The starting design was a nanobody directed against a bacterial PepSY domain-containing protein. Structures and binding effects alike were predicted in silico, not measured.

Target sequence: MPDRTTLCVGDRIRLLAVPACDLAQREREIAAGNVNPNATATVIERIIANDPIVTIERVDKFGAAWFEVEFAEADGIHYHSLTILDDESWERLDP

Starting nanobody: QVQLQESGGGLVQAGGSLRLSCAASGSIEDFAVVGWYRQAPGKEREFVAGITFFGRTLYADSVKGRFTISRDNAKNTVYLQMNSLKPEDTAVYYCAVGVGRYFSLSSLVNLPPDYWGQGTQVTVSS

The predicted pose of the binder on its target:
């Protein structure tokens, strides 16, 4: 099982899938009639489709590893920040 | 258990300055995104400025160039420096924080953050 507590700033990872919790949350929002269900799942799908390799840019005091991606939109560049879960949705890349 | 407390509001003449502070109790590392919002009497609450954990900032057009948001993670505090104040800036100002594992700076404009302070009044007299 991948362990996010070993990630450091500068490490590269590959996103493999949308985490199961985000997929489950999207299904709940769809069932509730939400027209914009779970943005987290959608952004992760977009990252994987565009370039699944991301760089860890911060590890907070609780050990959560964060990365940031940017996408060009009609009104400018939008920034998205996410943390990594302790699950099989990602893998560390070897140097 | 996030508790937010705004301070620094008050009465000021047009053209003057105020610095608002938003102090947080609990773990600041949960605050990947922090925003300032304001609500004038009879109007909807509107976005003023936001800052991410990575230091990215976004400002409403009405305040760009006059207001500056900054963040001191060691003190669990976010500041809003308000310069060149106008009577139109009169409002209750709220800080708000998003928690969780995903944030987008652009979404602060339209999506309510998870936790809100009680607000501090800013009154700008002509």
């Amino acid at each position: 099982m991948p362990d996010r507590t070993t990630l450091c700033v500068g490490d590269r990872i590959r996103l493999l899938a949308v985490p199961a919790c985000d997929l489950a949350q999207r299904e709940r929002e769809i069932a509730a009639g939400n027209v914009n269900p779970n943005a987290t799942a959608t952004v992760i799908e977009r990252i994987i489709a565009n370039d699944p390799i991301v760089t860890i840019e911060r590890v907070d005091k609780f050990g959560a590893a964060w990365f940031e991606v940017e996408f060009a939109e009609a009104d400018g560049i939008h920034y998205h920040s996410l943390t990594i879960l302790d699950d099989e949705s990602w893998e560390r890349l070897d140097p | 258990q996030v508790q937010l407390q705004e301070s620094g509001g008050g009465l000021v003449q047009a053209g003057g300055s105020l610095r608002l502070s938003c102090a947080a109790s609990g773990s600041i590392e949960d605050f990947a995104v922090v925003g300032w919002y304001r609500q004038a009497p009879g109007k909807e609450r509107e976005f003023v400025a936001g800052i991410t954990f990575f230091g990215r900032t976004l400002y409403a057009d009405s305040v760009k160039g006059r207001f500056t948001i900054s963040r001191d993670n060691a003190k669990n505090t976010v500041y809003l420096q308000m310069n060149s104040l106008k009577p139109e800036d009169t409002a209750v100002y709220y800080c708000a924080v998003g928690v969780g594992r995903y944030f987008s700076l652009s979404s602060l404009v339209n999506l309510p953050p998870d936790y809100w302070g009680q607000g501090t009044q800013v009154t700008v007299s002509s």

Numbering is sequential along each chain, not an antibody scheme. The binder's CDR3 paired backbone to backbone with the target strand bearing Tyr79, Ser81 and Thr83, while binder Tyr102 lay between that strand and a helix. CDR1 and CDR2 covered the neighbouring strands around target Arg58, Trp66 and Glu68. Each step altered the parent, meaning the best binder so far, which was replaced only where stated.

## Step 1

p.Arg101Val + p.Tyr102Lys + p.Phe103Gln replaced a salt bridge to target Asp22, a tyrosine hydrogen-bonded to target His80, and a ring against target Trp66. The variant was predicted to bind far worse. No reliable pose emerged, perhaps because neighbouring anchors were removed together.

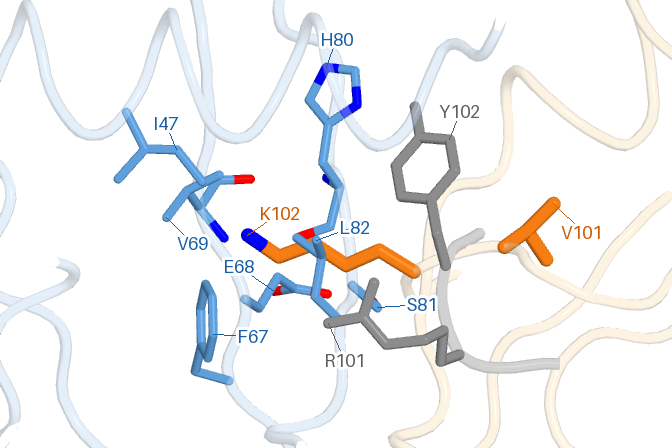
p.Arg101Val and p.Tyr102Lys overlaid on the parent's pose near target His80 and Leu82, with old side chains gray, new ones orange and target residues blue. In every panel, a dashed line is a polar contact in that particular model; some don't hold up in repeat predictions, and the text doesn't count them.

## Step 2

In p.Tyr102Trp + p.Ser106Ile, the tyrosine had packed against target Ala39, Thr40, Val43, His80 and Leu82, and the serine had hydrogen-bonded to target His78. This pair underperformed in silico. Trp102 lay against target Trp66 instead and Ile106 made only glancing contacts, so both lost hydrogen bonds may have mattered.

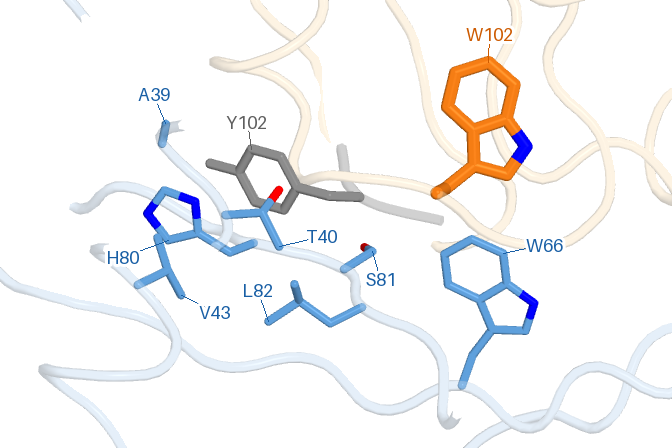
p.Tyr102Trp with target Thr40, Val43, Trp66 and His80.

## Step 3

p.Glu29Ile + p.Phe53Ile removed a salt bridge to target Arg58 and a ring resting on target Arg58 and Trp66. Predicted binding was essentially unchanged. Ile29 made no lasting contact, but Ile53 kept target Trp66 and formed a backbone hydrogen bond with target Arg58. New CDR1 contacts with target Asp60, Lys61 and Phe62 possibly compensated.

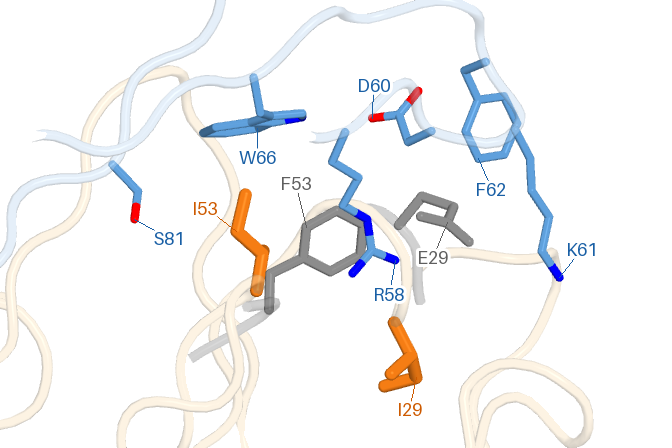
p.Phe53Ile and p.Glu29Ile with target Arg58, Phe62 and Trp66.

## Step 4

Before p.Arg56Tyr + p.Phe103Gln, the arginine formed a salt bridge with target Glu68, and the phenylalanine touched target Trp66 and Ser81. The result was a poorer predicted binder. Gln103 preserved its contacts, whereas Tyr56 packed without pairing charges and binder Phe54 lost part of its footing, suggesting that the cost arose in CDR2.

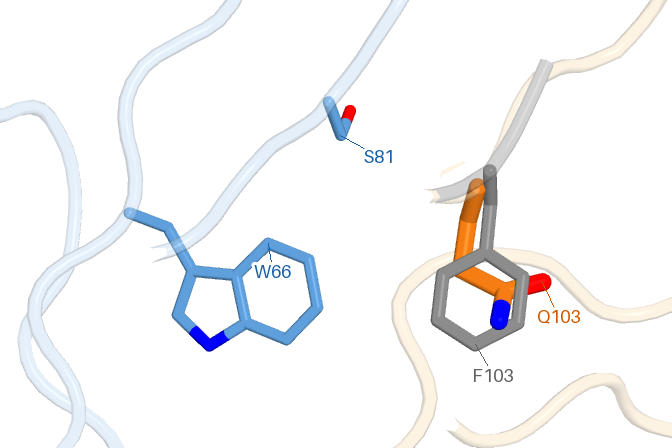
p.Phe103Gln with target Trp66 and Ser81.

## Step 5

p.Phe53Val + p.Ser106Gln changed the ring on target Arg58 and Trp66 and the serine bonded to target His78. The variant outperformed the parent in silico and replaced it. Val53 kept both packing partners, while the longer Gln106 hydrogen-bonded to the backbone of target Ile77 and Tyr79, plausibly securing the end of the strand pairing.

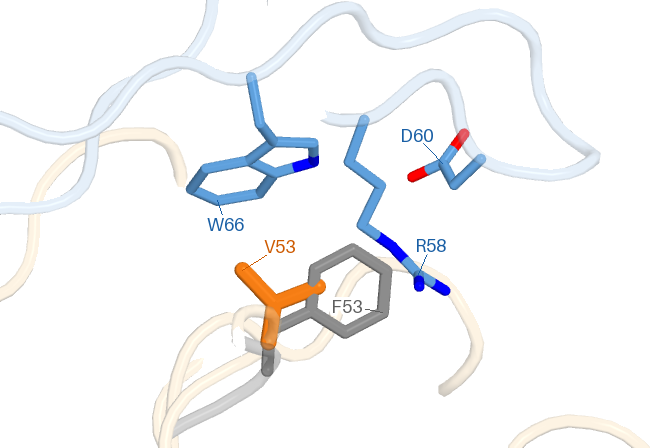
p.Phe53Val with target Arg58, Asp60 and Trp66.

## Step 6

p.Arg101Glu + p.Tyr102Phe reversed the charge facing target Asp22 and deleted the hydroxyl bonded to target His80. Predicted binding became far worse, and no dependable pose was found. Repulsion between acids and the missing hydrogen bond could each have contributed.

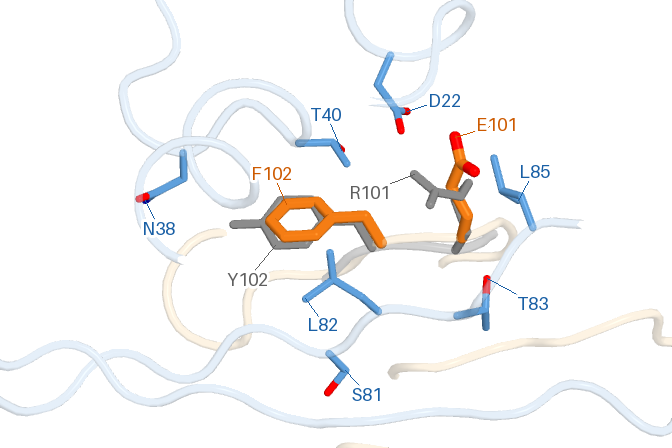
p.Tyr102Phe and p.Arg101Glu with target Asp22, Thr40 and Leu82.

## Step 7

In p.Phe54His + p.Arg56Val, the phenylalanine had spanned target Glu57, Arg58, Trp66, Phe67, Glu68 and Ser81, and the arginine had paired with target Glu68. The variant underperformed greatly in silico. Its placement was uncertain, possibly because CDR2 gave up hydrophobic packing and a salt bridge together.

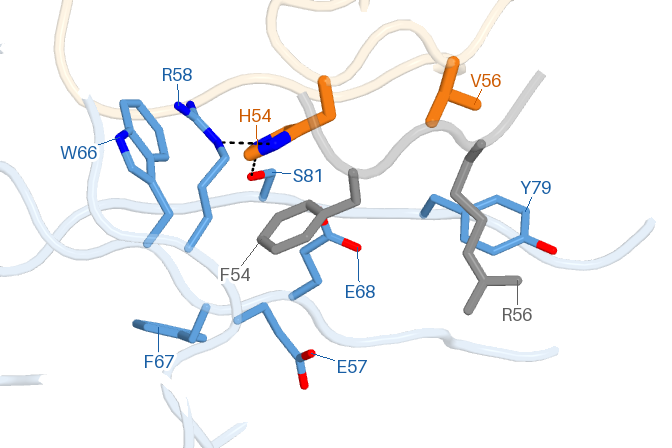
p.Phe54His and p.Arg56Val with target Glu57, Trp66 and Glu68.

## Step 8

p.Ile28Ser + p.Phe54Leu + p.Ser104Leu altered an isoleucine without stable contacts, the broadly packed CDR2 ring, and a serine grazing target Tyr79 and His80. This was a far better predicted binder and became the parent. Leu54 retained most of the ring's partners, Leu104 packed against target His78 and His80, and Ser28 brushed target Phe62. Binder framework Asn73 also hydrogen-bonded to target Arg58. The added packing probably helped, although no substitution was tested alone.

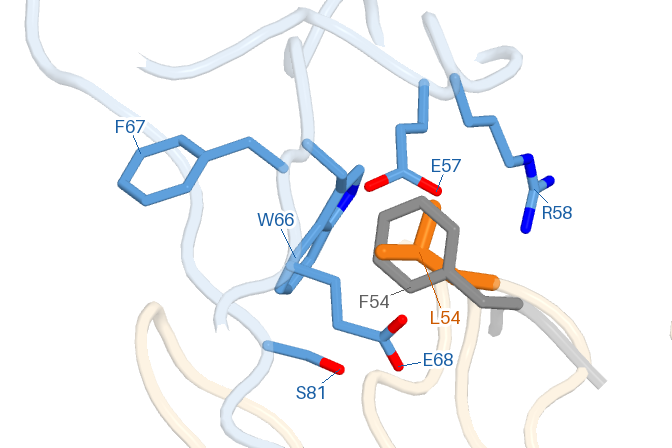
p.Phe54Leu with target Glu57, Arg58, Trp66 and Phe67.

## Step 9

Of the residues changed by p.Phe31Thr + p.Thr52Ser + p.Ser107Pro, only the threonine had touched the target, lightly at Ser81. The variant was predicted to bind worse. Ser52 bonded to target Glu68 and Pro107 met target Asp75 and Gly76, but binder Leu54 lost target Trp66 and Phe67, and binder Asn73 lost its hydrogen bond. Those losses may have outweighed the gains.

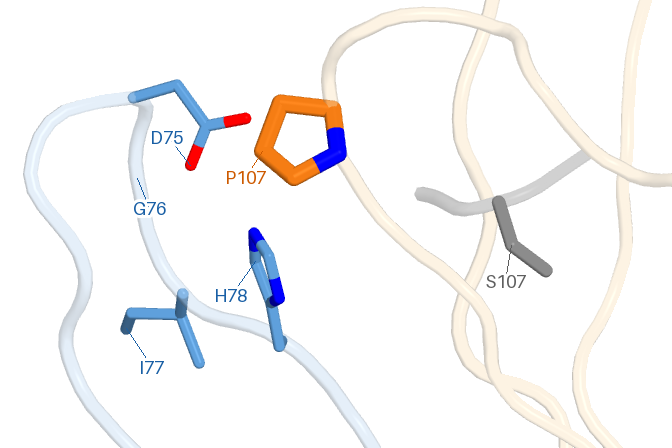
p.Ser107Pro near target Asp75 and Gly76, with the parent overlaid on the new pose.

## Step 10

p.Phe31Thr + p.Ser107Pro changed two residues lacking persistent target contacts. It underperformed in silico, so the preceding loss had not required Ser52. Pro107 again met target Asp75 and Gly76, while binder Asp30 lost its salt bridge to target Arg58, suggesting an indirect effect on loop placement.

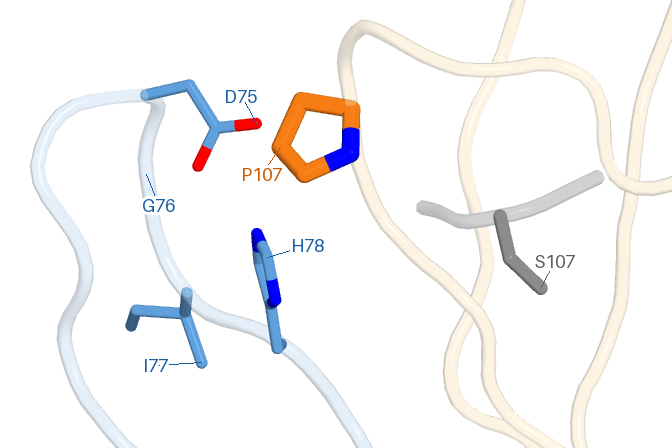
p.Ser107Pro beside target Asp75 to His78, with the parent superposed on the new pose.

## Step 11

p.Thr52Ser + p.Asp114Leu replaced the threonine grazing target Ser81 and an aspartate with no regular partner. The variant was predicted to bind better and was carried forward. Ser52 hydrogen-bonded to target Glu68, a plausible source of the gain. Leu114 stayed off the interface, though removing a negative charge might also have suited this acidic target.

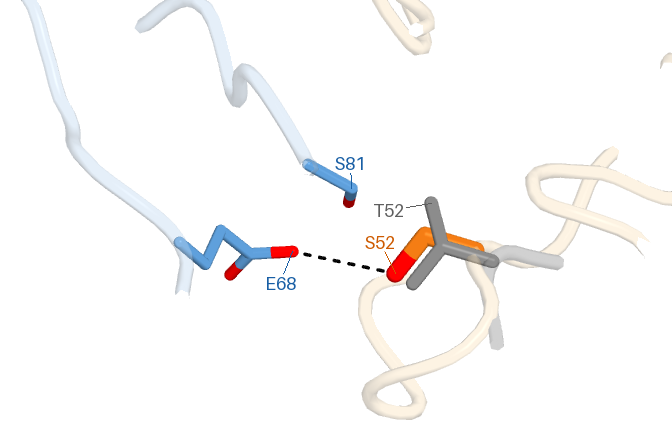
p.Thr52Ser with target Glu68 and Ser81.

## Step 12

In p.Glu29Tyr + p.Arg56Tyr + p.Tyr102Thr, the glutamate had only brushed target Phe62, the arginine had bridged target Glu68 and Glu70, and the tyrosine had filled the site beside target His80. A much poorer predicted binder resulted. Tyr29 changed little, but Tyr56 lost both salt bridges. Thr102 bonded to target Thr40 without reaching target Val43 or His80. Both losses probably counted.

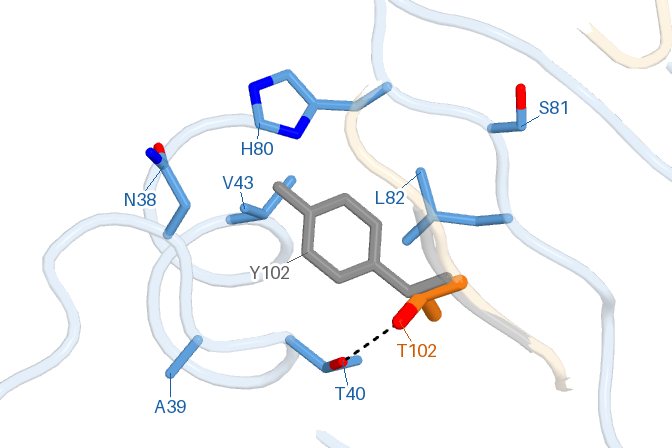
p.Tyr102Thr with target Thr40, Val43, His80 and Leu82.

## Step 13

p.Glu29Leu + p.Val53Tyr + p.Arg101Lys affected a marginal contact with target Phe62, packing against target Arg58 and Trp66, and bonds to target Asp22 and Thr83. The variant was predicted to bind far worse. It adopted another pose, with Leu29 and Tyr53 disengaged and Lys101 skimming target Glu68. Keeping the positive charge was evidently insufficient here, but the rearrangement obscured the cause.

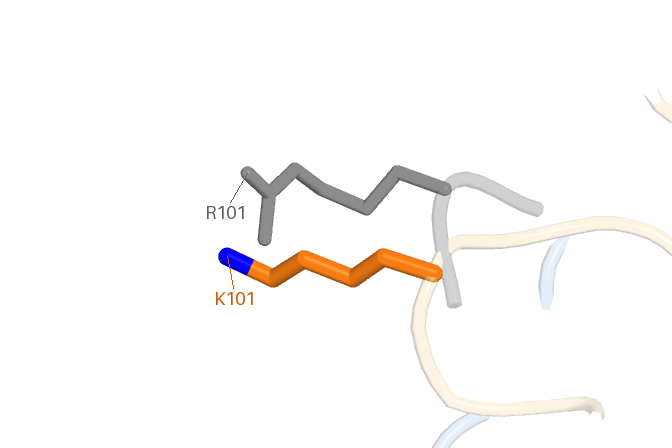
p.Arg101Lys, with the parent overlaid on the new pose.

## Step 14

p.Asp30Glu + p.Ser52Thr + p.Tyr102Arg changed residues bonded to target Arg58, Glu68 and His80, respectively. Variant and parent performed about equally in silico. Thr52 lost its hydrogen bond, but Glu30 bridged both target Arg58 and Lys61. Arg102 packed into the tyrosine's site and bonded to target Asn38, Thr40 and His80, suggesting that reach and hydrogen bonding could stand in for a ring.

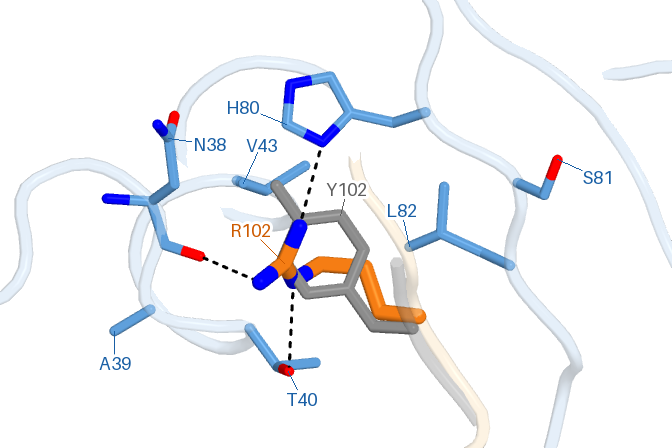
p.Tyr102Arg with target Asn38, Thr40 and His80.

## Step 15

Before p.Asp30Lys + p.Gln106Trp, the aspartate paired with target Arg58 and the glutamine bonded to the backbone of target Ile77 and Tyr79. This combination underperformed by a wide margin in silico. Lys30 merely grazed target Ala64, while Trp106 bonded to target Asp75 and packed against target His78. These contacts apparently could not replace the salt bridge and backbone bonds.

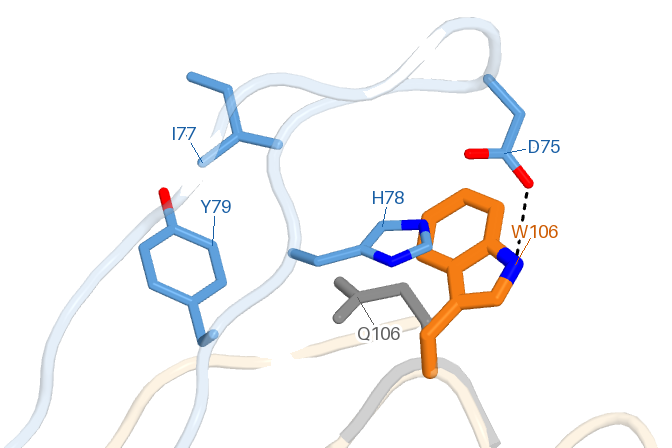
p.Gln106Trp with target Asp75, Ile77, His78 and Tyr79.

## Step 16

p.Leu54Ile + p.Arg101Trp replaced the leucine lying on target Glu57, Arg58, Phe67 and Glu68 and the arginine paired with target Asp22. The variant was a poorer predicted binder. Ile54 kept only the two glutamates. Trp101 preserved the backbone pairing with target Thr83 and packed against target Cys21 and Leu85, but lost the salt bridge. Either deficit could explain the decline.

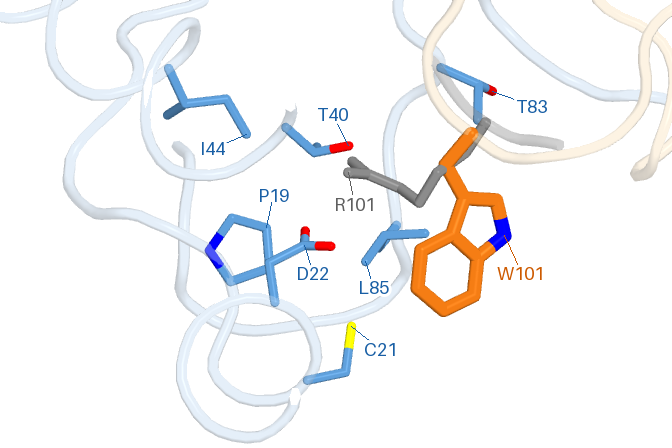
p.Arg101Trp with target Cys21, Asp22, Thr83 and Leu85.

## Step 17

p.Leu54Ile + p.Tyr102Trp altered the same leucine and the tyrosine bonded to target His80. Predicted binding was worse. Trp102 preserved the tyrosine's contacts this time, whereas Ile54 again lost target Arg58 and Phe67. That pointed to a poor fit for the β-branched isoleucine, without clearing the tryptophan.

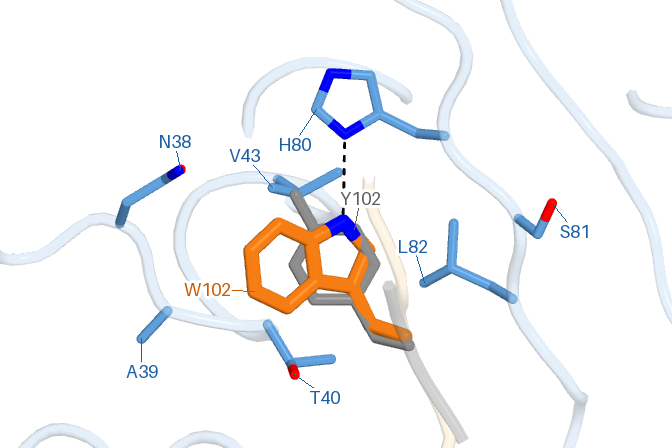
p.Tyr102Trp with target Asn38, Val43, His80 and Leu82.

## Step 18

p.Asp30Ile + p.Leu54Tyr removed the acid paired with target Arg58 and enlarged the residue touching target Phe67. The variant was predicted to bind much worse. Ile30 packed against target Asp60 and Trp66, and Tyr54 bonded to the backbone of target Trp66 but lost target Phe67. The missing salt bridge and altered packing were both likely costs.

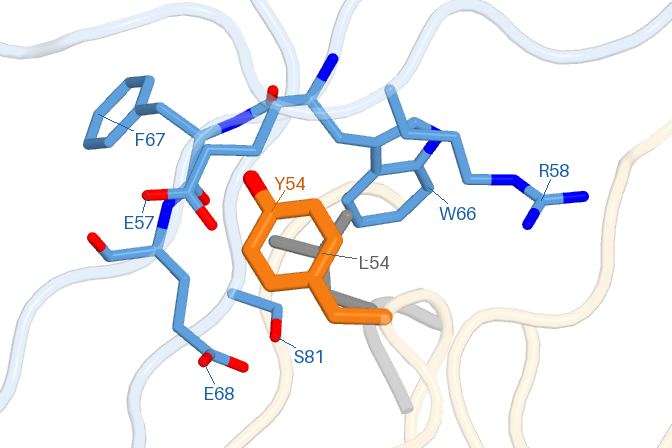
p.Leu54Tyr with target Arg58, Trp66 and Phe67.

## Step 19

In p.Tyr102Phe + p.Phe103Tyr + p.Gln106Glu, the original residues had bonded to target His80, the backbone of target Ser81, and the backbone of target Ile77 and Tyr79, respectively. A far poorer predicted binder emerged. Tyr103 kept its pairing, but Phe102 lost target His80, Glu106 lost target Ile77, and binder Ser52 released target Glu68. The depleted hydrogen bonding probably explained the drop.

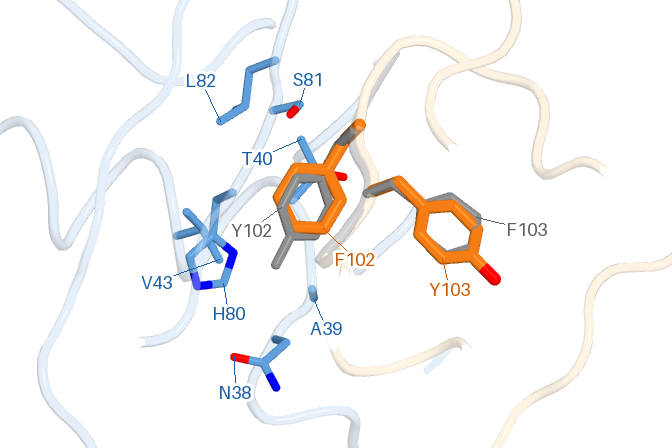
p.Tyr102Phe and p.Phe103Tyr with target Thr40, His80 and Ser81.

## Final design and target preferences

The best design came from step 11 and was predicted to bind far better than the start, with a confidently modelled interface. It carried p.Ile28Ser + p.Thr52Ser + p.Phe53Val + p.Phe54Leu + p.Ser104Leu + p.Ser106Gln + p.Asp114Leu.

Final nanobody: QVQLQESGGGLVQAGGSLRLSCAASGSSEDFAVVGWYRQAPGKEREFVAGISVLGRTLYADSVKGRFTISRDNAKNTVYLQMNSLKPEDTAVYYCAVGVGRYFLLQSLVNLPPLYWGQGTQVTVSS

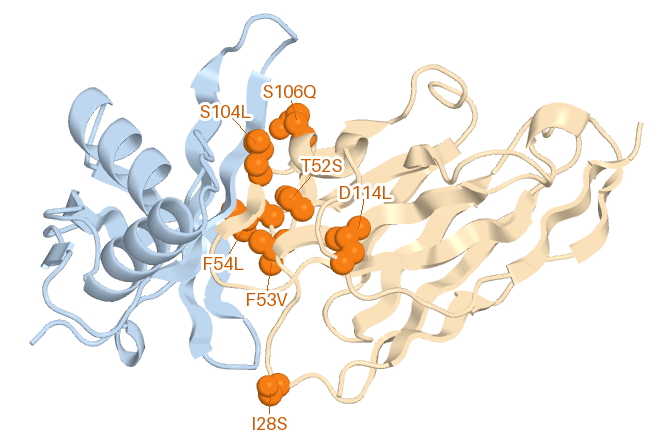
The final complex, with the target pale blue, the binder pale orange and side chains differing from the start as orange spheres.

Because substitutions came in groups, individual preferences remained inferences. The predictions favored a CDR3 paired with the target strand from Tyr79 to Thr83. On the binder, this meant Arg101 facing target Asp22, a long hydrogen-bond donor at 102 (tyrosine, or possibly arginine) reaching target His80, Leu104 against target His78 and His80, and Gln106 bonding to the target backbone.

Elsewhere on the binder, they favored an acid at 30 for target Arg58, a small hydroxyl at 52 near target Glu68, compact hydrophobic Val53 and Leu54, and Arg56 for target Glu68 and Glu70. They disfavored combinations that removed these salt bridges, placed histidine, isoleucine or tyrosine at 54, denied position 102 its bond to target His80, or joined Thr31 with Pro107.